Q: The target is a lactococcin 972 family bacteriocin from Streptomycetaceae: MRRPPTARQPALRAATGGGVGGDVGGGTWNYRTTAAGLDGKHCYSNYIHPSKKHSASAVMAGGTDKSIANPDVWAKAVVTAGAACTCNAYWGVY

The starting binder is: MNYPPPELFDRNGERVILPKNSIVKSMEYKEDGLVIVFVGVEKEIFVPYSIEYHSKFLANLALALENGQISEKDFEKIAEASLAVEDELEAKLQ

Here is the predicted structure of the unmutated complex.
Amino acid sequence: MRRPPTARQPALRAATGGGVGGDVGGGTWNYRTTAAGLDGKHCYSNYIHPSKKHSASAVMAGGTDKSIANPDVWAKAVVTAGAACTCNAYWGVY
Amino acid sequence: MNYPPPELFDRNGERVILPKNSIVKSMEYKEDGLVIVFVGVEKEIFVPYSIEYHSKFLANLALALENGQISEKDFEKIAEASLAVEDELEAKLQ
């Protein structure tokens, strides 16, 4: 099986309350973490592309979430794990 | 909090144990799944071409990262390959 070039972006390291937004792959990507109580962390990946089907993925220790959306609809993914876990966020365009 | 050992399996469904600081030797898209070989590890990790298997695989790969069994760099390479498989499988369902 031949792999097409992937439009994946680097993982977000464990940062509390931080966020990065920007224009990538022809769409808009927002990824961030927020506190989930004293010992937990939410990992978000949100992506919207105006003209192509697209996805957002979040991956942490023990959990994943993926959202697929039609053009001009936000794909939103969130996973929750321990506060020390690395938040890995991704986007994709089909 | 304790991180459980990752559940990673070979082609026969037998568990593959990754030592601390394992290094990827090779990674290949085979006809029936993604195969990952680690230096000094006898068994090859095998992930069938299924969205469900790749989702579970990614969650367990993130556990391996947090347990210090793989580097951040190797995690990114493997996660990219696994997410590319998911994207290809989901594109075929559309």
């Amino acid at each position: 099986m031949r792999r097409p070039p992937t439009a994946r972006q680097p993982a977000l390291r464990a940062a509390t309350g931080g966020g990065v937004g920007g224009d990538v792959g022809g769409g808009t990507w927002n990824y961030r973490t927020t506190a989930a109580g004293l010992d937990g962390k939410h990992c978000y990946s949100n992506y919207i592309h105006p003209s192509k089907k697209h996805s957002a993925s979040a991956v942490m220790a023990g959990g994943t979430d993926k959202s697929i959306a039609n053009p001009d609809v936000w794909a939103k993914a969130v996973v929750t794990a321990g506060a020390a876990c690395t938040c890995n966020a991704y986007w994709g365009v089909y | 909090m304790n991180y459980p050992p990752p559940e990673l399996f070979d082609r026969n469904g037998e568990r593959v144990i990754l030592p601390k600081n394992s290094i990827v030797k090779s990674m290949e898209y085979k006809e029936d799944g993604l195969v990952i070989v680690f230096v000094g590890v006898e068994k090859e990790i095998f992930v069938p071409y299924s969205i469900e298997y790749h989702s579970k695989f990614l969650a367990n790969l993130a556990l391996a990262l947090e347990n210090g069994q793989i580097s951040e760099k190797d995690f990114e390479k493997i996660a990219e390959a696994s997410l590319a498989v998911e994207d290809e499988l989901e594109a075929k369902l559309q």

A: All structures and outcomes here are computed, so each statement about binding is a prediction from a scored model of the interface.

Q: What happens with Ala59 to Trp, in the binder's first helix?

A: Predicted affinity falls. Ala59 lies against target Gly62 and Gly63, and its backbone hydrogen-bonds to that of Gly62. The mutant has no reliable bound arrangement, probably because such a close approach leaves no room for an indole ring.

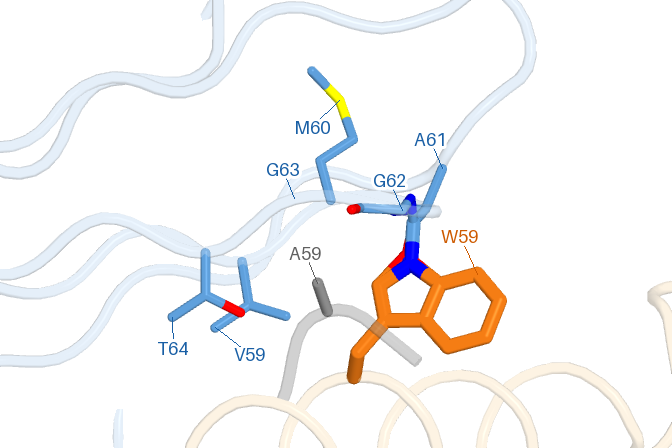
Ala59 to Trp near target Gly62 and Gly63, with the old side chain gray, the new one orange and target residues blue. Each close-up shows one of several predicted models, with close polar atoms joined by dashes; some don't hold up in repeat predictions, and the text doesn't count them.

Q: And Ala62 to Gly together with Glu80 to Asp?

A: The pair is inferior by the score, and its placement is uncertain. Glycine removes the first-helix methyl group that touches target Met60 and Ala61, and may loosen the helix. Glu80, in the second helix, has no stable contact, but neither replacement is tested alone.

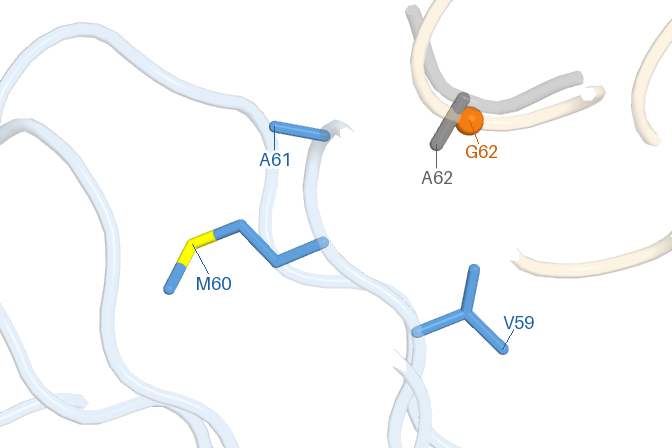
Ala62 to Gly beside target Val59, Met60 and Ala61.

Q: How does Asp87 to Pro fare in the second helix?

A: It is predicted to be damaging. Asp87 forms salt bridges with target Arg8 and Lys66 and a hydrogen bond with target Tyr94. Proline lacks the charge and disrupts helices, either of which could explain why the mutant has no dependable pose.

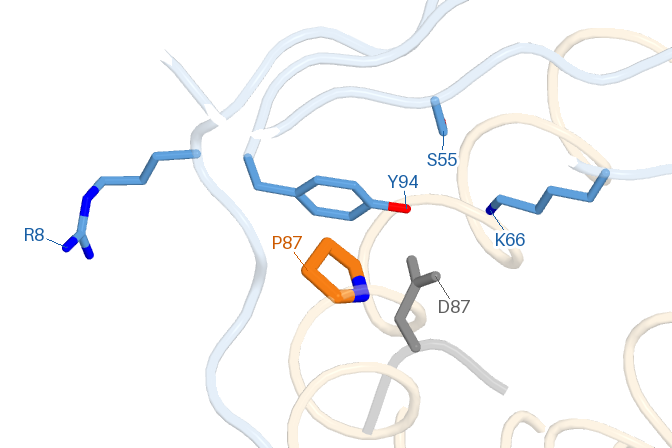
Asp87 to Pro among target Arg8, Lys66 and Tyr94.

Q: What about Tyr3 to Thr with Leu83 to Val?

A: Predicted affinity is lower, with no trustworthy docking. Tyr3, in a binder loop, touches target Cys85, while Leu83, in the second helix, meets target Tyr90. Both new side chains are shorter and may fail to reach, though their effects cannot be separated.

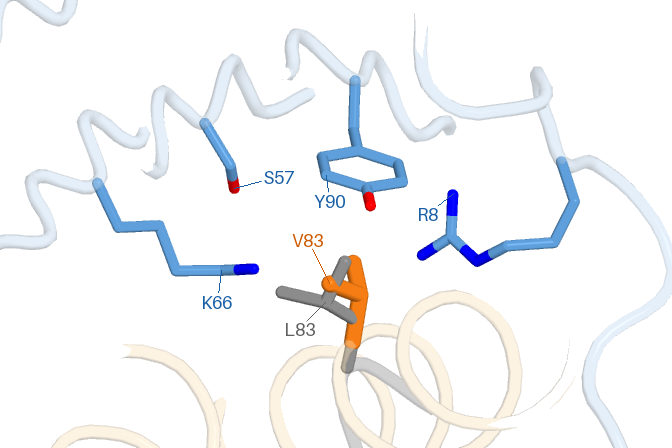
Leu83 to Val near target Ser57, Lys66 and Tyr90.

Q: What does Glu76 to Phe do in the second helix?

A: This mutant is inferior by the score. Glu76 rests against target Ala11. With phenylalanine the binder cannot be placed with confidence, so a poor fit for the bulky, uncharged ring is only an inference.

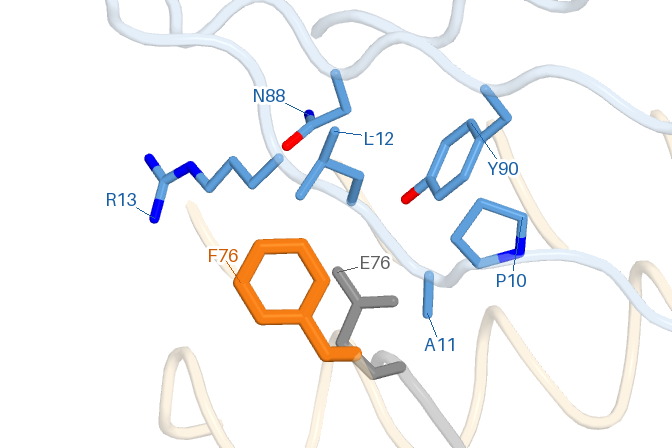
Glu76 to Phe near target Ala11, Arg13 and Tyr90.

Q: And Glu76 to Asp?

A: Predicted affinity rises, and this mutant becomes the parent sequence. The contact with target Ala11 gives way to a salt bridge with target Arg13. Being one methylene shorter, aspartate seems to position the same charge better for the arginine.

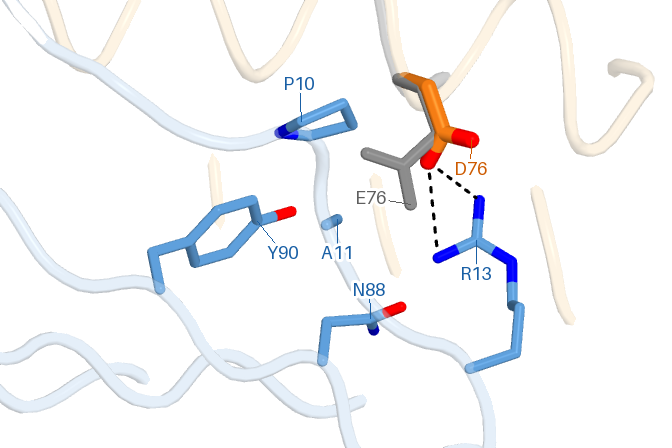
Glu76 to Asp with target Ala11 and Arg13.

Q: What comes of Ser55 to Tyr in the binder's first helix?

A: The replacement is predicted to be damaging. Serine hydrogen-bonds to target Thr64, whereas tyrosine leans on target Thr64 and Lys66 without that bond. In this background, the added surface apparently does not make up for the loss.

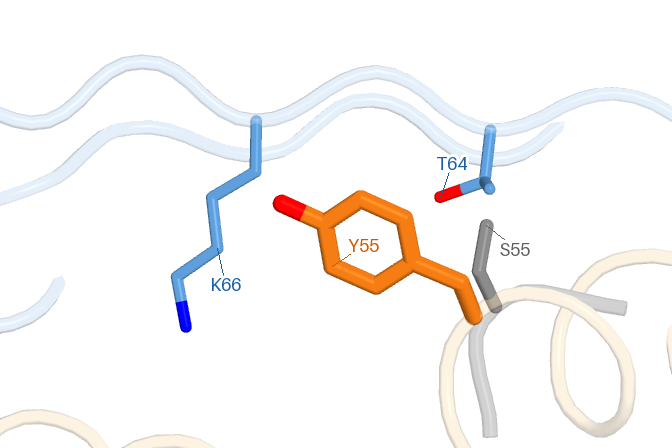
Ser55 to Tyr beside target Thr64 and Lys66.

Q: Suppose Ser55 to Tyr comes with Glu80 to Met?

A: That mutant is superior by the score, and both replacements enter the parent sequence. Tyr55 only grazes target Thr64 and Lys66. Glu80, which by now touches target Arg8, becomes a methionine lying against target Pro10 and Tyr90. Binder Asp76 and Ala79 also gain contacts with Tyr90, and binder Leu65 reaches target Thr86, although binder Phe75 leaves target Arg13. Since the tyrosine alone is unfavorable, Met80 appears responsible, plausibly because its flexible, nonpolar chain suits the two rings.

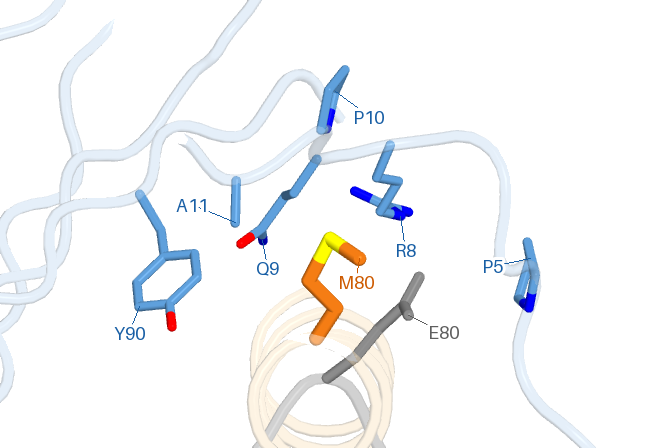
Glu80 to Met near target Arg8, Pro10 and Tyr90.

Q: How about His54 to Leu plus Leu63 to Ile, both in the first helix?

A: Predicted affinity falls. Position 54 has no lasting contact either way. Leu63 covers target Ala61 and Gly62, but isoleucine, branching nearer the backbone, keeps only Ala61. Binder Glu90 also loses a salt bridge to target Lys66. The altered shape may matter, though Leu54 could contribute.

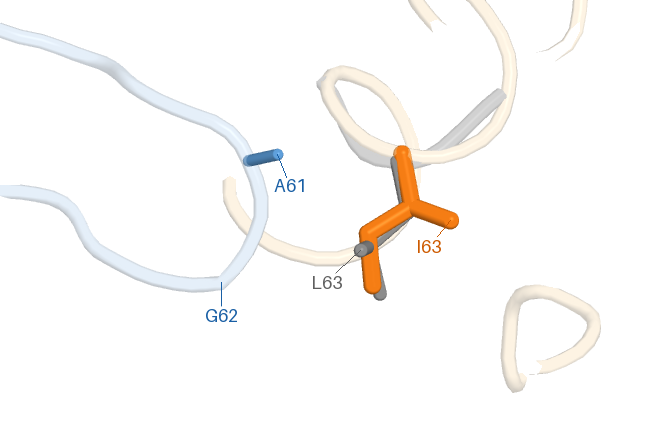
Leu63 to Ile beside target Ala61 and Gly62.

Q: And Leu65 to Met in the same helix?

A: It is inferior by the score. Both side chains touch target Thr86, so the local contacts do not explain the result. Farther off, binder Glu90 loses its bonds to target Lys66 and Tyr94.

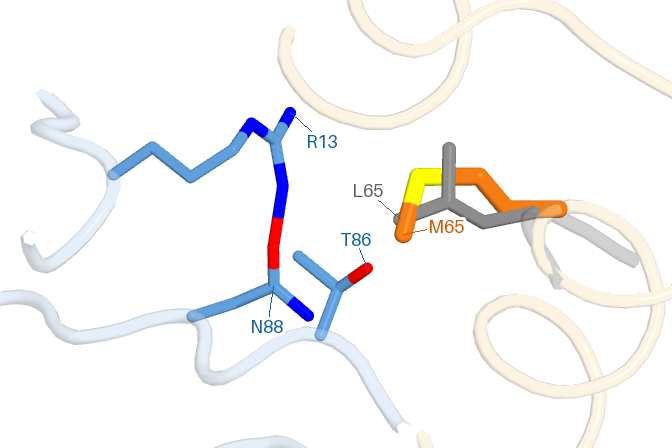
Leu65 to Met near target Arg13, Thr86 and Asn88.

Q: What is the effect of Phe75 to Ser in the second helix?

A: Predicted affinity falls sharply. The ring sits against target Asn88, while serine holds no steady contact. Binder Asp76 and Met80 also lose target Tyr90, and binder Leu65 loses target Thr86, suggesting that the ring's bulk supports the surrounding patch.

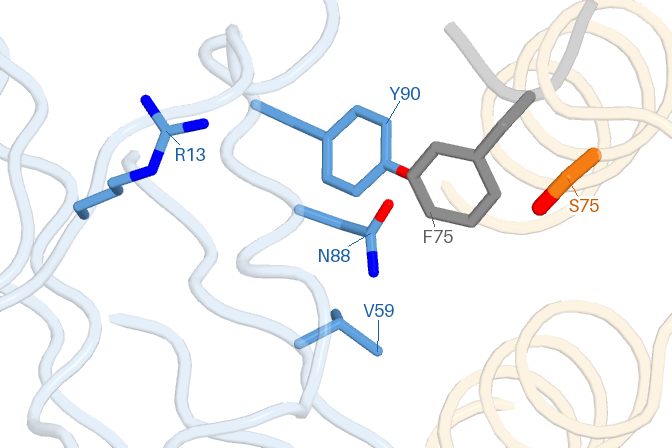
Phe75 to Ser among target Val59, Asn88 and Tyr90.

Q: What about Met1 to Gln with Asp76 to Glu?

A: This pair is predicted to be severely damaging. The binder's first residue has no stable contact in either form. Asp76 bonds to target Arg13 and Tyr90, whereas glutamate instead touches target Pro10 and hydrogen-bonds to the backbone of target Ala11. The earlier single replacement at 76 points to the extra length as the likely cause.

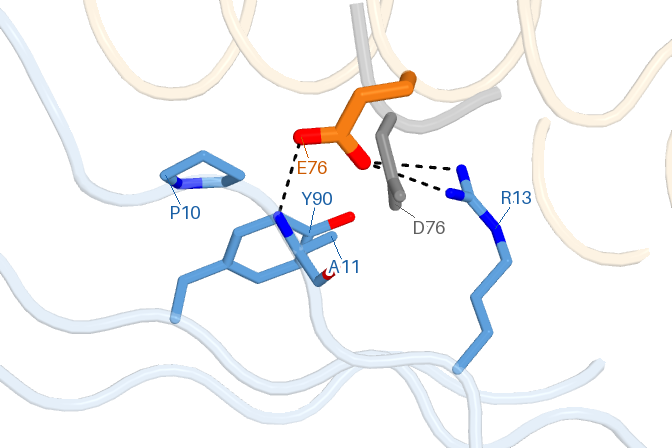
Asp76 to Glu with target Pro10, Ala11, Arg13 and Tyr90.

Q: How does Glu66 to Leu fare in the first helix?

A: Predicted affinity is far lower. Glu66 nestles against target Cys85 and Thr86, hydrogen-bonding to the threonine's backbone and side chain. Leucine's side chain cannot make those bonds, and the lack of a credible pose suggests they anchor the helix.

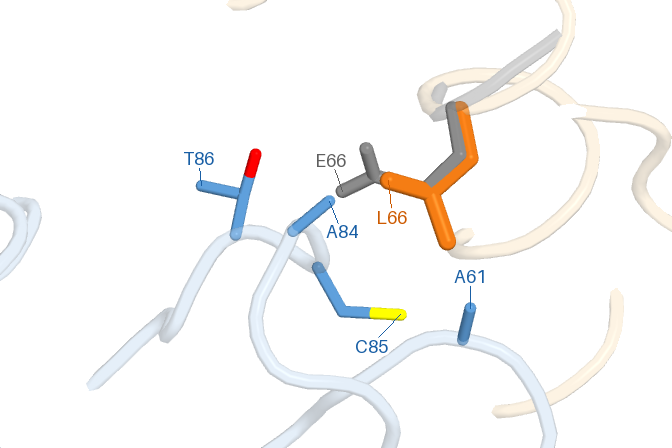
Glu66 to Leu, laid onto the parent sequence's pose, near target Cys85 and Thr86.

Q: And Ala84 to Ile in the binder's second helix?

A: It is far inferior by the score. Alanine just brushes target Pro4 and Pro5. Isoleucine engages target Arg3, but binder Asp76 and Ala79 lose target Tyr90. The larger side chain may shift the fit at the expense of more useful contacts.

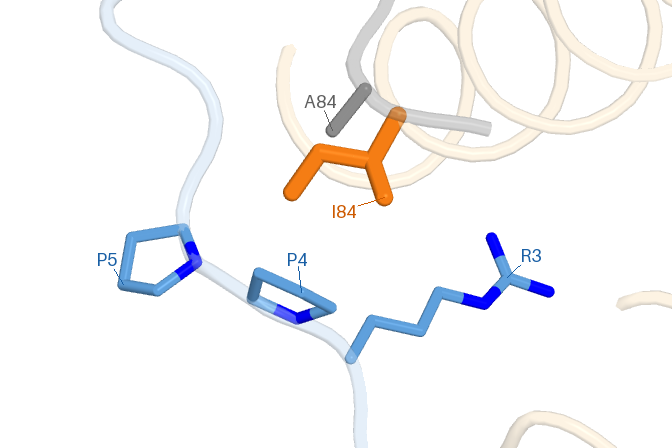
Ala84 to Ile beside target Arg3, Pro4 and Pro5.

Q: What does Tyr55 to Thr do?

A: It is predicted to be tolerated, with essentially no change, so the parent sequence keeps tyrosine. Tyrosine skims target Thr64 and Lys66, and threonine skims only Thr64, with a few contacts traded elsewhere. The ring seems to contribute little here.

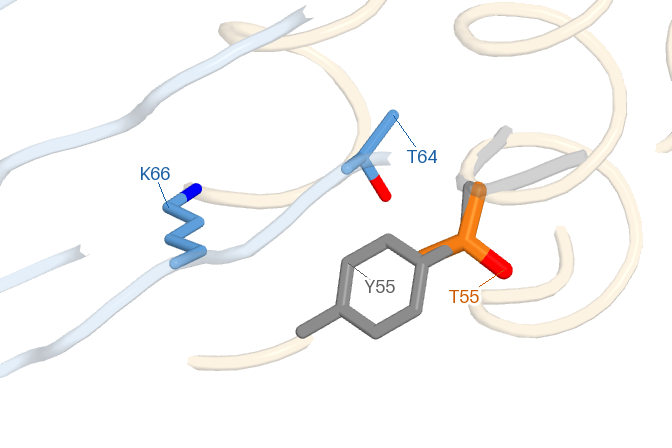
Tyr55 to Thr near target Thr64 and Lys66.

Q: How about Tyr29 to Leu, in the binder's first strand?

A: Predicted affinity is lower. Tyr29 meets target Pro4, a contact leucine does not keep, and binder Met80 loses target Pro10. Aromatic rings often stack well on proline, so this one may help hold the target's N-terminal loop.

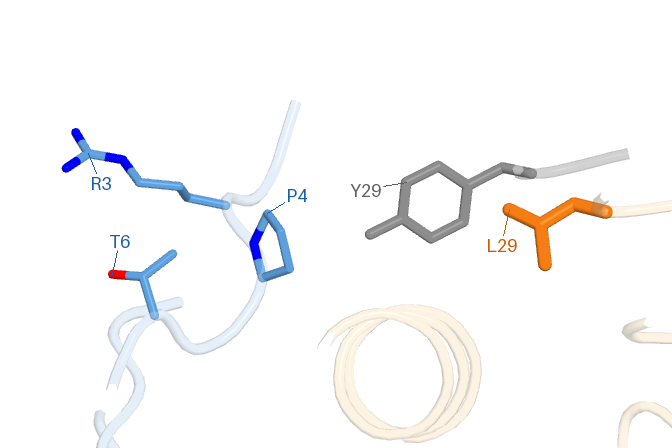
Tyr29 to Leu near target Arg3, Pro4 and Thr6.

Q: What happens with Glu72 to Gln in the second helix?

A: The replacement is predicted to be advantageous and joins the parent sequence. At this stage Glu72 touches target Arg13 without a salt bridge, so its charge may be dispensable. Glutamine, whose amide can both donate and accept, hydrogen-bonds to target Asn88. Binder Glu88 also gains a contact with target Pro5.

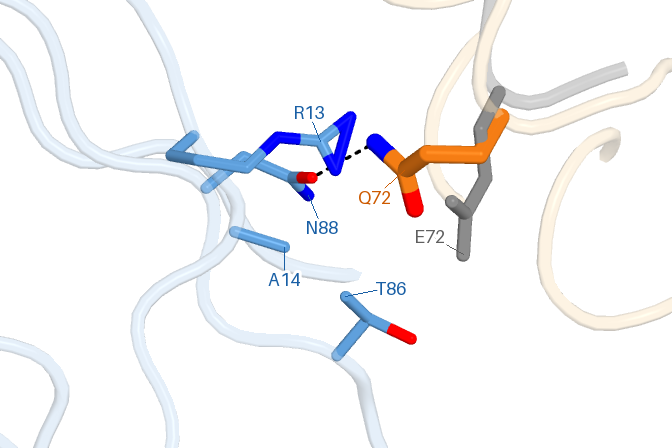
Glu72 to Gln with target Arg13 and Asn88.

Q: And Glu86 to Leu in the same helix?

A: Predicted affinity rises, and the leucine is kept. A salt bridge with target Lys66 becomes a packing contact, plausibly along the lysine's hydrocarbon stem, while binder Asp87 and Glu90 still pair with its charge. Binder Tyr55, Leu58 and Ala59 gain contacts with target Thr64, although Glu90 loses its hydrogen bond to target Tyr94.

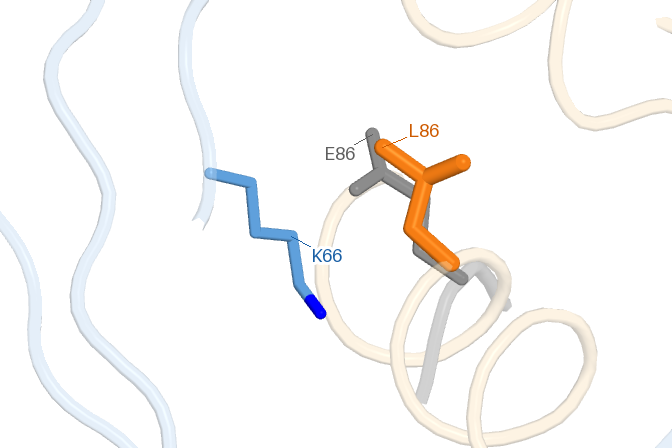
Glu86 to Leu beside target Lys66.

Q: Which sequence ranks highest overall?

A: The one carrying Tyr55, Gln72, Asp76, Met80 and Leu86, with a confidently modeled interface and far higher predicted affinity than the start: MNYPPPELFDRNGERVILPKNSIVKSMEYKEDGLVIVFVGVEKEIFVPYSIEYHYKFLANLALALENGQISQKDFDKIAMASLAVLDELEAKLQ

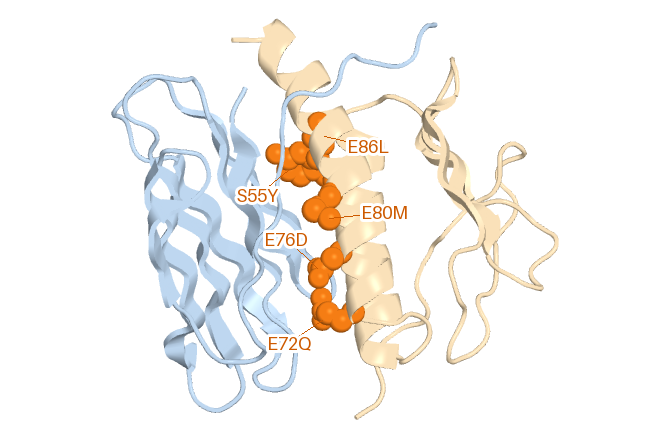
The final complex, with the target pale blue, the binder pale orange and side chains that differ from the start as orange spheres.

Q: What does this target want from a binder?

A: The predictions favor two closely fitted helices. On the first, they favor small Ala59 against target Gly62 and Gly63, hydrogen-bonding Glu66 at target Thr86, and leucine at 65. Ala62 and Leu63 also look worth keeping, though that evidence comes from paired replacements.

On the second helix, they favor an amide at 72 and an aromatic ring at 75 by target Asn88, a short acid at 76 for target Arg13, and nonpolar Met80, probably with Leu83, against target Tyr90. Around target Lys66, they prefer leucine at 86 beside acidic Asp87. Outside the helices, tyrosine outranks leucine at 29.

They disfavor bulk at 59 or 84, longer side chains at 76, proline at 87, and loss of the ring at 75 or the polar group at 66.